# A helical minibinder against cysteine dioxygenase

An exposed stretch of β-strands poses a mixed chemical problem: nonpolar side chains lie among charged ones, and any backbone group stripped of water needs a new hydrogen-bond partner. Cysteine dioxygenase from Thermoactinomycetaceae offered such a surface, bordered by loops and a helix, to a 94-residue minibinder. All structures and binding effects described here were inferred by computation, and none was observed experimentally.

Target sequence: MDFLQCVHHVLAKLTQPTLRELKEAISSIGCTRERILPHLTHADILPYGRNVIFRSDVMEAIVIHIPGKQETPVHDHGNSIGCAYVVEGSLINQLYVLDKENQLFCYEQNRFLKGDFFYAVKGQIHKMCNPSEERLITFHVYSPPLTAMRTYR

Starting binder: MKSYQDILREVLEDGEIELDEEEAKKFLKELVKYLGLDPEDEDSQEFIEMVLKVAKENGYENISPKMLFILLTAALSGLSEEKIKAKFKKFKKK

Modelled complex:
Amino acid sequence: MDFLQCVHHVLAKLTQPTLRELKEAISSIGCTRERILPHLTHADILPYGRNVIFRSDVMEAIVIHIPGKQETPVHDHGNSIGCAYVVEGSLINQLYVLDKENQLFCYEQNRFLKGDFFYAVKGQIHKMCNPSEERLITFHVYSPPLTAMRTYR
Amino acid sequence: MKSYQDILREVLEDGEIELDEEEAKKFLKELVKYLGLDPEDEDSQEFIEMVLKVAKENGYENISPKMLFILLTAALSGLSEEKIKAKFKKFKKK
């Protein structure tokens, strides 16, 4: 089955998915390097590539391509939850808190490698960093689709 | 209803408030709900039970809301039980 057909087949069945169901969906699709490579996009307006390859009323799936030593802005996902999978490379996920004066502080960070999953929970503010010179490729699913994302300085 | 950031600020600023096991379980269910998850879901229950197990094995009598939040977010980050235990030990070390 073609990769995009597989993505559609698996994700179109979901209704109000849980974090576990999002992770299981990614696993069922089979997000190997070879299947993902044709769907990479490159930095343009953003310092990284971002390609929405599936979107429904329930959810969306996104391929992310972060060049070596690059990072996302600090951001949230609005009211969405999500699951991400590291297809290639290594990732540092930094988690942030806004203090009483609305200043951002990193309170935790975790490293993820090829084959790892990690979740995005409602209200979480984070940044994805590529600590190496090699590219980082991740596959993300969010439910509901991202509509109210906020970026922080 | 409290937001994720409101809860996070409270737990990061709290003192040593001790919870018994029943209070800790109730708090974890509320956290799961605020994190956008269904506390009745099998996964949510597994996360909660893992956190309580780790806390109990490593000094249950000093469970705090901050500890529970940190351990739950570690489980939700996909860390193994062994890595969650290690994170717990680092948190207790001042």
């Amino acid at each position: 089955m073609d990769f995009l057909q597989c993505v559609h087949h698996v994700l179109a069945k979901l209704t109000q998915p849980t974090l576990r169901e999002l992770k299981e969906a990614i696993s069922s699709i089979g997000c190997t390097r070879e299947r993902i490579l044709p769907h990479l996009t490159h930095a343009d307006i953003l310092p990284y590539g971002r390609n929405v390859i599936f979107r429904s009323d329930v959810m969306e799936a996104i391929v992310i391509h972060i060049p070596g030593k690059q990072e996302t802005p600090v951001h949230d996902h609005g009211n969405s939850i999500g699951c991400a999978y590291v297809v290639e490379g290594s990732l540092i996920n930094q988690l942030y808190v806004l203090d009483k004066e609305n200043q951002l502080f990193c309170y935790e960070q975790n490293r993820f490698l090829k084959g790892d999953f990690f979740y995005a929970v409602k209200g979480q503010i984070h940044k994805m960093c590529n600590p190496s010179e090699e590219r980082l490729i991740t596959f993300h699913v969010y439910s509901p689709p991202l509509t109210a994302m906020r970026t922080y300085r | 209803m409290k937001s994720y950031q409101d809860i996070l600020r409270e737990v990061l600023e709290d003192g040593e408030i001790e919870l018994d096991e029943e209070e800790a379980k109730k708090f974890l269910k509320e956290l799961v709900k605020y994190l956008g998850l269904d506390p009745e879901d099998e996964d949510s229950q597994e996360f909660i039970e893992m956190v309580l197990k780790v806390a109990k094995e490593n000094g249950y009598e000093n469970i705090s809301p901050k500890m529970l939040f940190i351990l739950l977010t570690a489980a939700l980050s996909g860390l193994s039980e062994e890595k969650i235990k290690a994170k717990f030990k680092k948190f207790k070390k001042k």

In the starting model, the binder's first helix lay along the target's strands, with binder Q5 hydrogen-bonded to the backbone and binder L8 and L12 against target V97 and Y107. Salt bridges joined binder D43 and E46 to target R20, binder E13 to target K100, and binder K87 to target E108. Each candidate carried substitutions in the binder and was compared with the parent sequence, the best design up to that point.

1. Candidate L35Q+S77M was predicted to bind about as well as the starting sequence, which remained the parent. In helix 2, Q35 kept the leucine's contact with target V121 and added a backbone-to-backbone hydrogen bond with target K122. In helix 4, M77 reached target N93, L95 and F112, where serine had only grazed the surface. These added contacts brought no evident net gain.

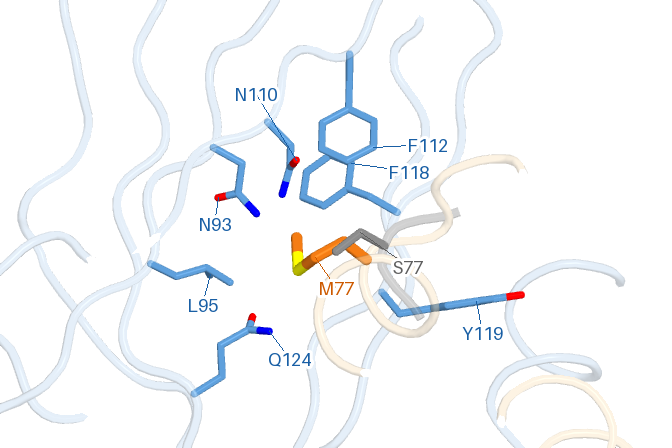
S77M near target N93, L95 and F112, with the old side chain gray, the new one orange and target residues blue. Here and below, any dashes link polar atoms that lie close in one sampled model; the text follows the consensus of the predictions, so the two can differ.

2. E13D+D43K seemed, by prediction, to hurt binding, and the complex could not be modelled reliably. In the parent, E13 of helix 1 paired with target K100, and D43 of helix 3 with target R20. Shortening one acid and placing a positive charge opposite the arginine could each have contributed.

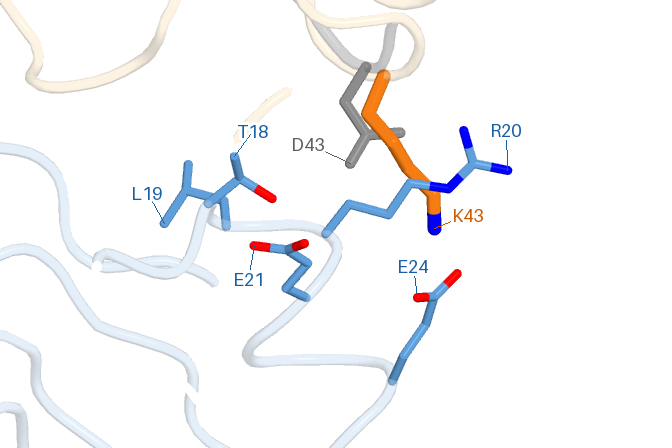
D43K, laid onto the earlier design's pose, near target T18, L19 and R20.

3. For predicted binding, F47Y+F69L was beneficial, and it became the parent sequence. Y47 in helix 3 brushed target L19 as well as Y119, while L69 in helix 4 gave up the phenylalanine's marginal contact with target Y107. Elsewhere, binder K87 gained packing against target E108 and a hydrogen bond to the backbone of target Q109. The benefit may have been indirect, and neither substitution could be credited alone.

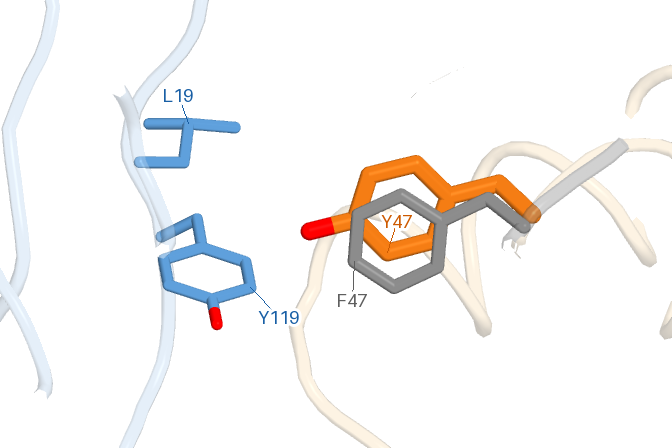
F47Y beside target L19 and Y119.

4. With D43W, the modelled interaction was essentially unaffected, and the parent was kept. Tryptophan gave up the salt bridge to target R20 but lay against target L19, R20 and Y119. Binder Y4 gained a hydrogen bond to target Y107, while binder Q5 lost one to target G123. Broad aromatic contact apparently compensated for the missing charge pair.

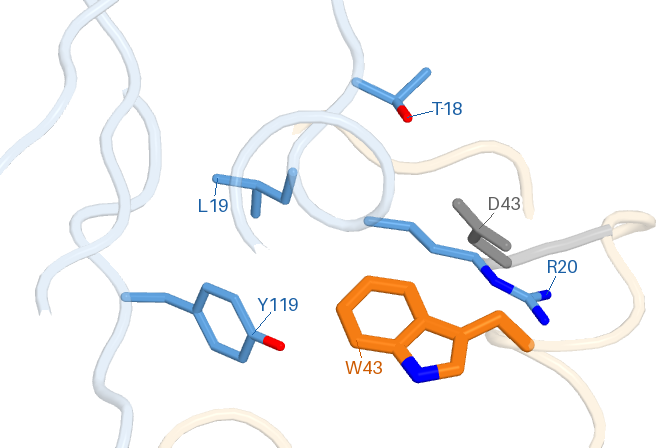
D43W with target T18, L19, R20 and Y119.

5. Candidate R9A+E42K behaved in the model as a compromised binder. R9 in helix 1 had hydrogen-bonded to the backbone of target L98 and rested against target D99, whereas alanine scarcely reached the strand. K42 in helix 3 lost the glutamate's faint contact with target R20, and the bridge from binder E46 to that arginine also disappeared. New hydrogen bonds from binder Y4 and T73 evidently did not make up the difference.

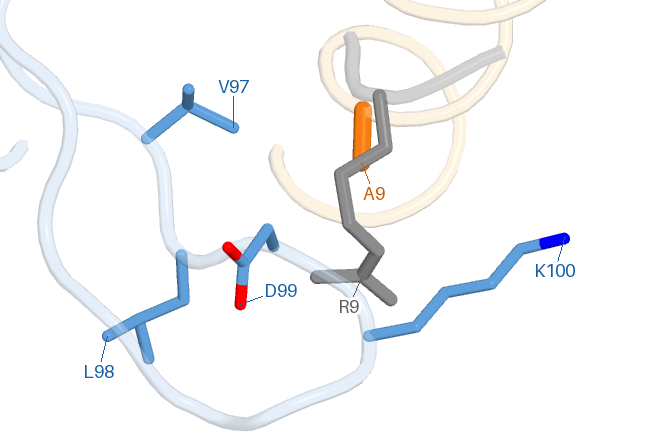
R9A beside target V97, L98, D99 and K100.

6. K92L appeared to weaken predicted binding. Neither residue at this position in helix 5 made lasting contact with the target, although the salt bridge between binder E46 and target R20 was lost. The local contacts did not explain the result.

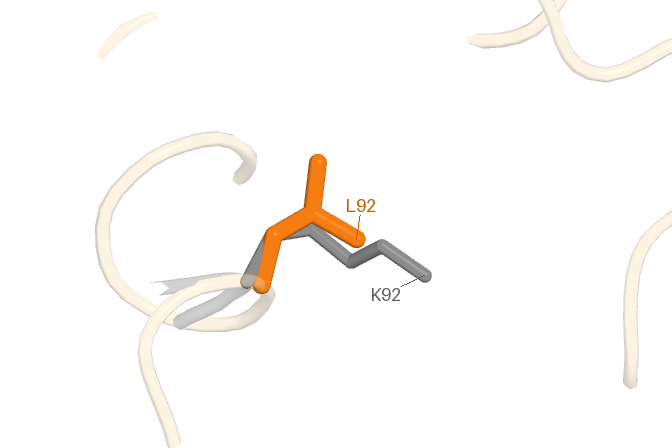
K92L, with no target residue near enough to be drawn.

7. As far as computed binding went, D43A was detrimental. Aspartate had both packed against target R20 and paired with its charge, while alanine retained only a glancing contact. Taken with D43W, this suggested that the position needed either a complementary charge or enough surface to replace it.

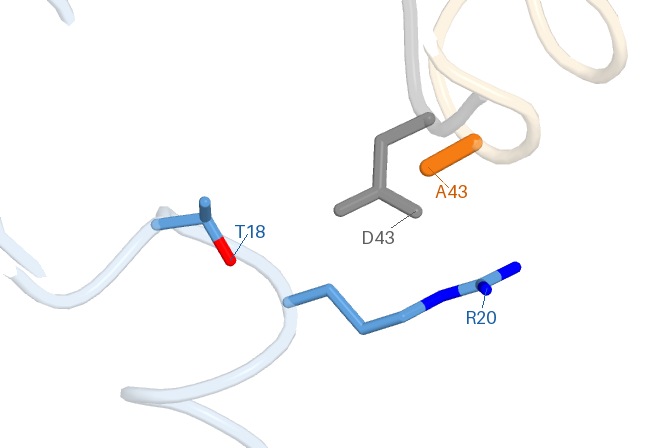
D43A near target T18 and R20.

8. Under S77N, interaction with the target was predicted to be disfavoured. Asparagine exchanged the serine's light contacts, including those with target L95, F112 and Y119, for a hydrogen bond to target N93. Binder L76 gained contact with target V121, but binder Y4 and Q5 both lost their hold on target G123. One new bond may have been poor payment for disturbing helix 1.

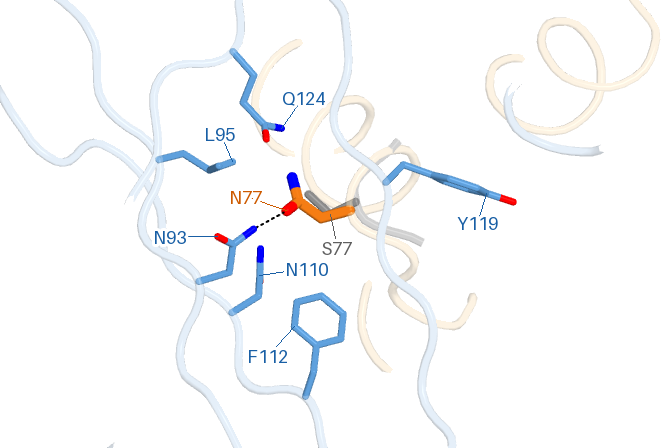
S77N among target N93, L95, F112 and Y119.

9. Candidate E42V was modelled as a weaker binder, despite a new hydrogen bond from binder Y4 to target Y107. Glutamate had only skirted target R20, and valine made no persistent contact. As with the earlier lysine, removing negative charge near the arginine may have mattered, and valine's poor fit to helices could have added to the cost.

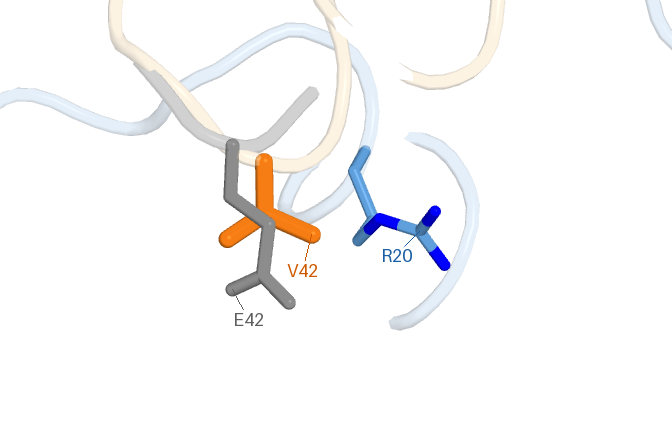
E42V near target R20.

10. Q5I seemed to hurt predicted binding severely, leaving no dependable model of the complex. In the parent, this glutamine of helix 1 hydrogen-bonded to the backbone of target Y96, L98 and G123 and lay against target I125. An isoleucine side chain can neither donate nor accept such bonds, so the substitution probably removed a central polar anchor.

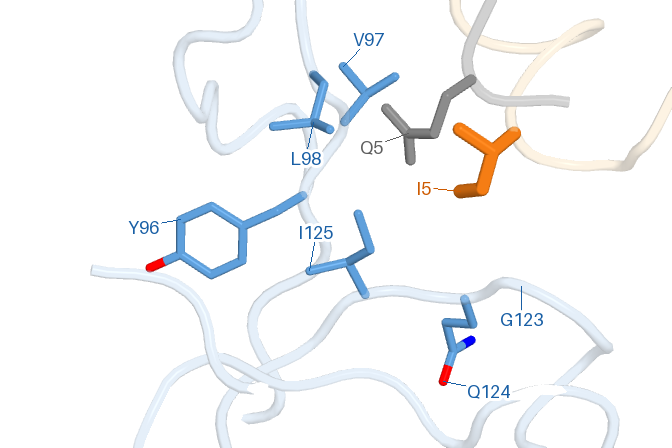
Q5I with target Y96, L98, G123 and I125.

11. For computed binding, L12V+T73A was strongly detrimental, and no trustworthy pose emerged. L12 in helix 1 had packed against target V97 and Y107, whereas T73 in helix 4 had made only slight contacts with target L95, Y107, E108 and Q124. Both side chains became smaller, and this candidate alone could not apportion the loss.

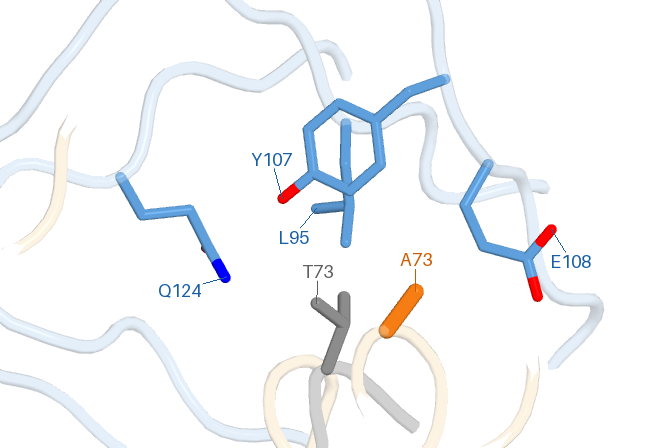
T73A near target L95, Y107, E108 and Q124.

12. With D43K+K87R, the predicted interaction was heavily disfavoured, and the binder could not be placed with confidence. K87 in helix 5 had formed a salt bridge with target E108 and hydrogen bonds with target N110 and the Q109 backbone. Arginine preserved the charge but changed its reach and shape. Because K43 again replaced the acid facing target R20, the arginine's own effect remained uncertain.

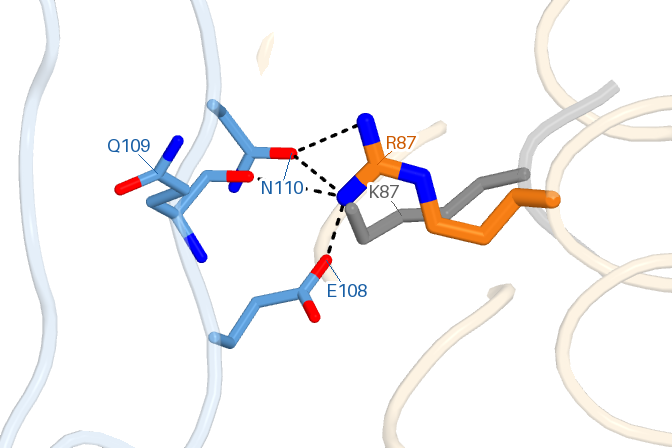
K87R with target E108, Q109 and N110.

13. Candidate L12V behaved computationally as a badly compromised binder, again without a reliable pose. This substitution was therefore enough to produce a loss like that in candidate 11. Valine is nonpolar but shorter than leucine and branched closer to the backbone, so it probably could not fill the space against target V97 and Y107.

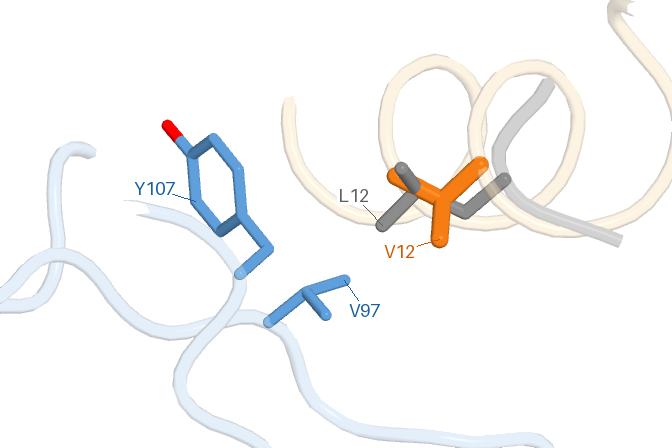
L12V beside target V97 and Y107.

14. E46Q+K87D appeared to reduce predicted affinity. Q46 in helix 3 lost the salt bridge to target R20, while D87 lost the lysine's network with target E108, Q109 and N110, retaining only a faint touch on N110. The backbone of binder A74 gained a hydrogen bond to target E108. Two charge pairs vanished together, so their separate costs were unresolved.

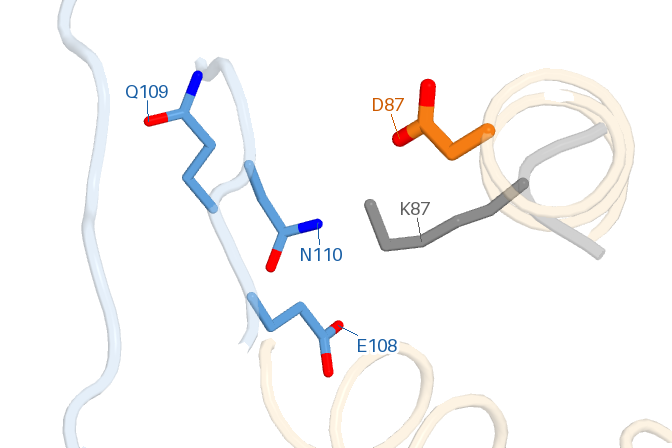
K87D near target E108, Q109 and N110.

15. In terms of predicted binding, L35G was strongly beneficial, and it became the parent sequence. Glycine surrendered the leucine's packing on target V121 and formed a backbone-to-backbone hydrogen bond with target K122. Binder Y4 and L76 now packed on V121, and binder L37 on target I81. Q35 had made the same backbone bond in candidate 1 without a net gain, albeit alongside S77M. Removing the side chain may thus have mattered by letting neighbouring residues settle against the target.

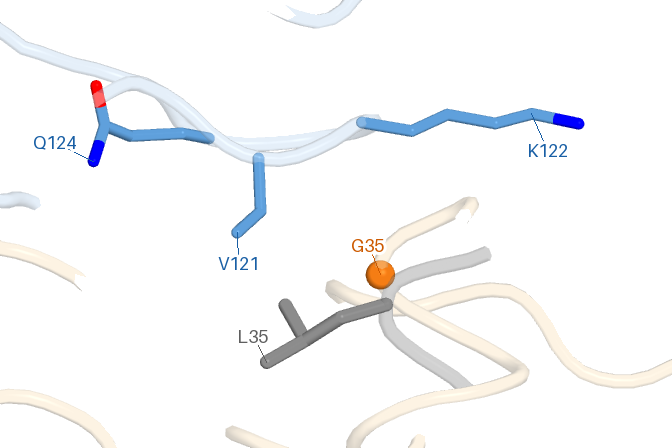
L35G beside target V121, K122 and Q124.

16. Under Y34A+A74Q, the modelled interaction was favoured, and both substitutions were carried into the parent sequence. A34 in helix 2 grazed target K122, as tyrosine had, while Q74 in helix 4 made a slight new contact with target E108. Packing against E108 passed from binder K87 to binder T73. These small shifts neither clearly explained the gain nor singled out one substitution.

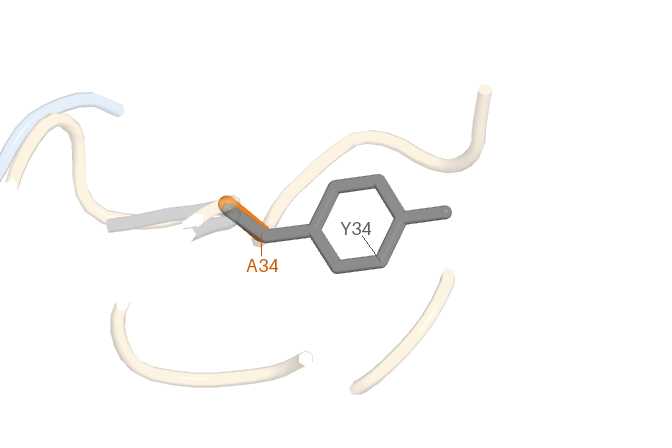
Y34A, with no target residue close enough to be drawn.

17. Candidate D14N+T73A was predicted to be roughly equivalent to the parent, which was retained. Loop position 14 stayed clear of the target with either residue. A73 lost the threonine's packing on target E108, but binder Q74 took it up, and binder D43 lost a hydrogen bond to target T18. The threonine thus seemed dispensable here, consistent with L12V having driven the loss in candidate 11.

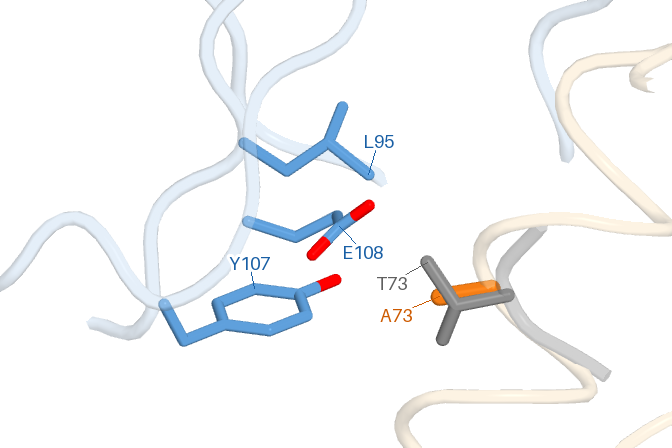
T73A near target L95, Y107 and E108.

18. L28F seemed neutral for predicted binding and was not adopted. Neither side chain at this position in helix 2 engaged the target. Elsewhere, binder Y47 gained packing on target Y119, and binder T73 traded packing on target E108 for a hydrogen bond to it and contact with target Y107. Binder K87 lost its salt bridge to E108, so gains and losses may have cancelled.

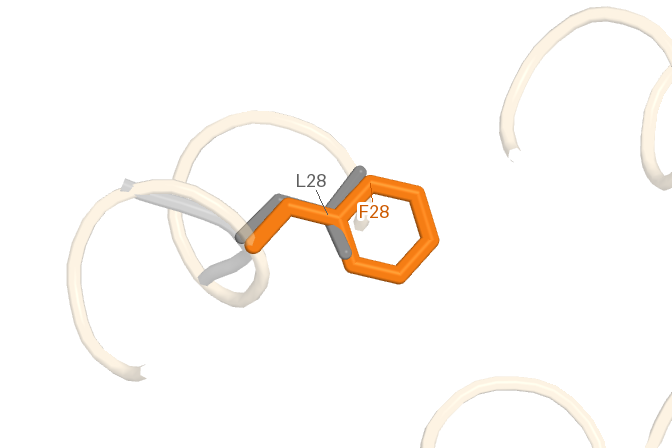
L28F, with no target residue within drawing range.

The best design was candidate 16, which carried Y34A+L35G+F47Y+F69L+A74Q relative to the start. It was predicted to bind far better than the starting sequence, and its interface was modelled with confidence.

Final binder: MKSYQDILREVLEDGEIELDEEEAKKFLKELVKAGGLDPEDEDSQEYIEMVLKVAKENGYENISPKMLLILLTQALSGLSEEKIKAKFKKFKKK

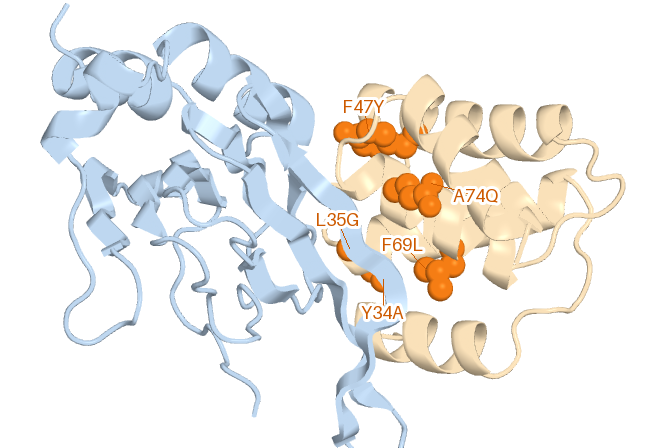
The whole final complex, with the target pale blue, the binder pale orange and side chains that differ from the start as orange spheres.

Against this target, the predictions favoured an interface anchored by helix 1. Glutamine at binder position 5 satisfied the backbone of target Y96, L98 and G123, and leucines at positions 8 and 12 covered target V97 and Y107. Isoleucine at 5 and valine at 12 were the clearest substitutions to avoid. Beside the target's V121–K122 loop, the models preferred glycine at binder position 35, with a backbone hydrogen bond to K122 and room for binder Y4 and L76 to pack on V121.

Around this core, the predictions favoured complementary charge. Target R20 was suited by aspartate at binder position 43, with tryptophan a comparable alternative, and by glutamate nearby at 42. Alanine at 43 fared worse, as did both candidates with lysine there. Lysine at binder position 87 served target E108, Q109 and N110, and arginine at 9 lay against target D99 and K100, although replacements for these were tested only in pairs. The models also favoured keeping serine over asparagine at binder position 77, where a new hydrogen bond came with the loss of established contacts.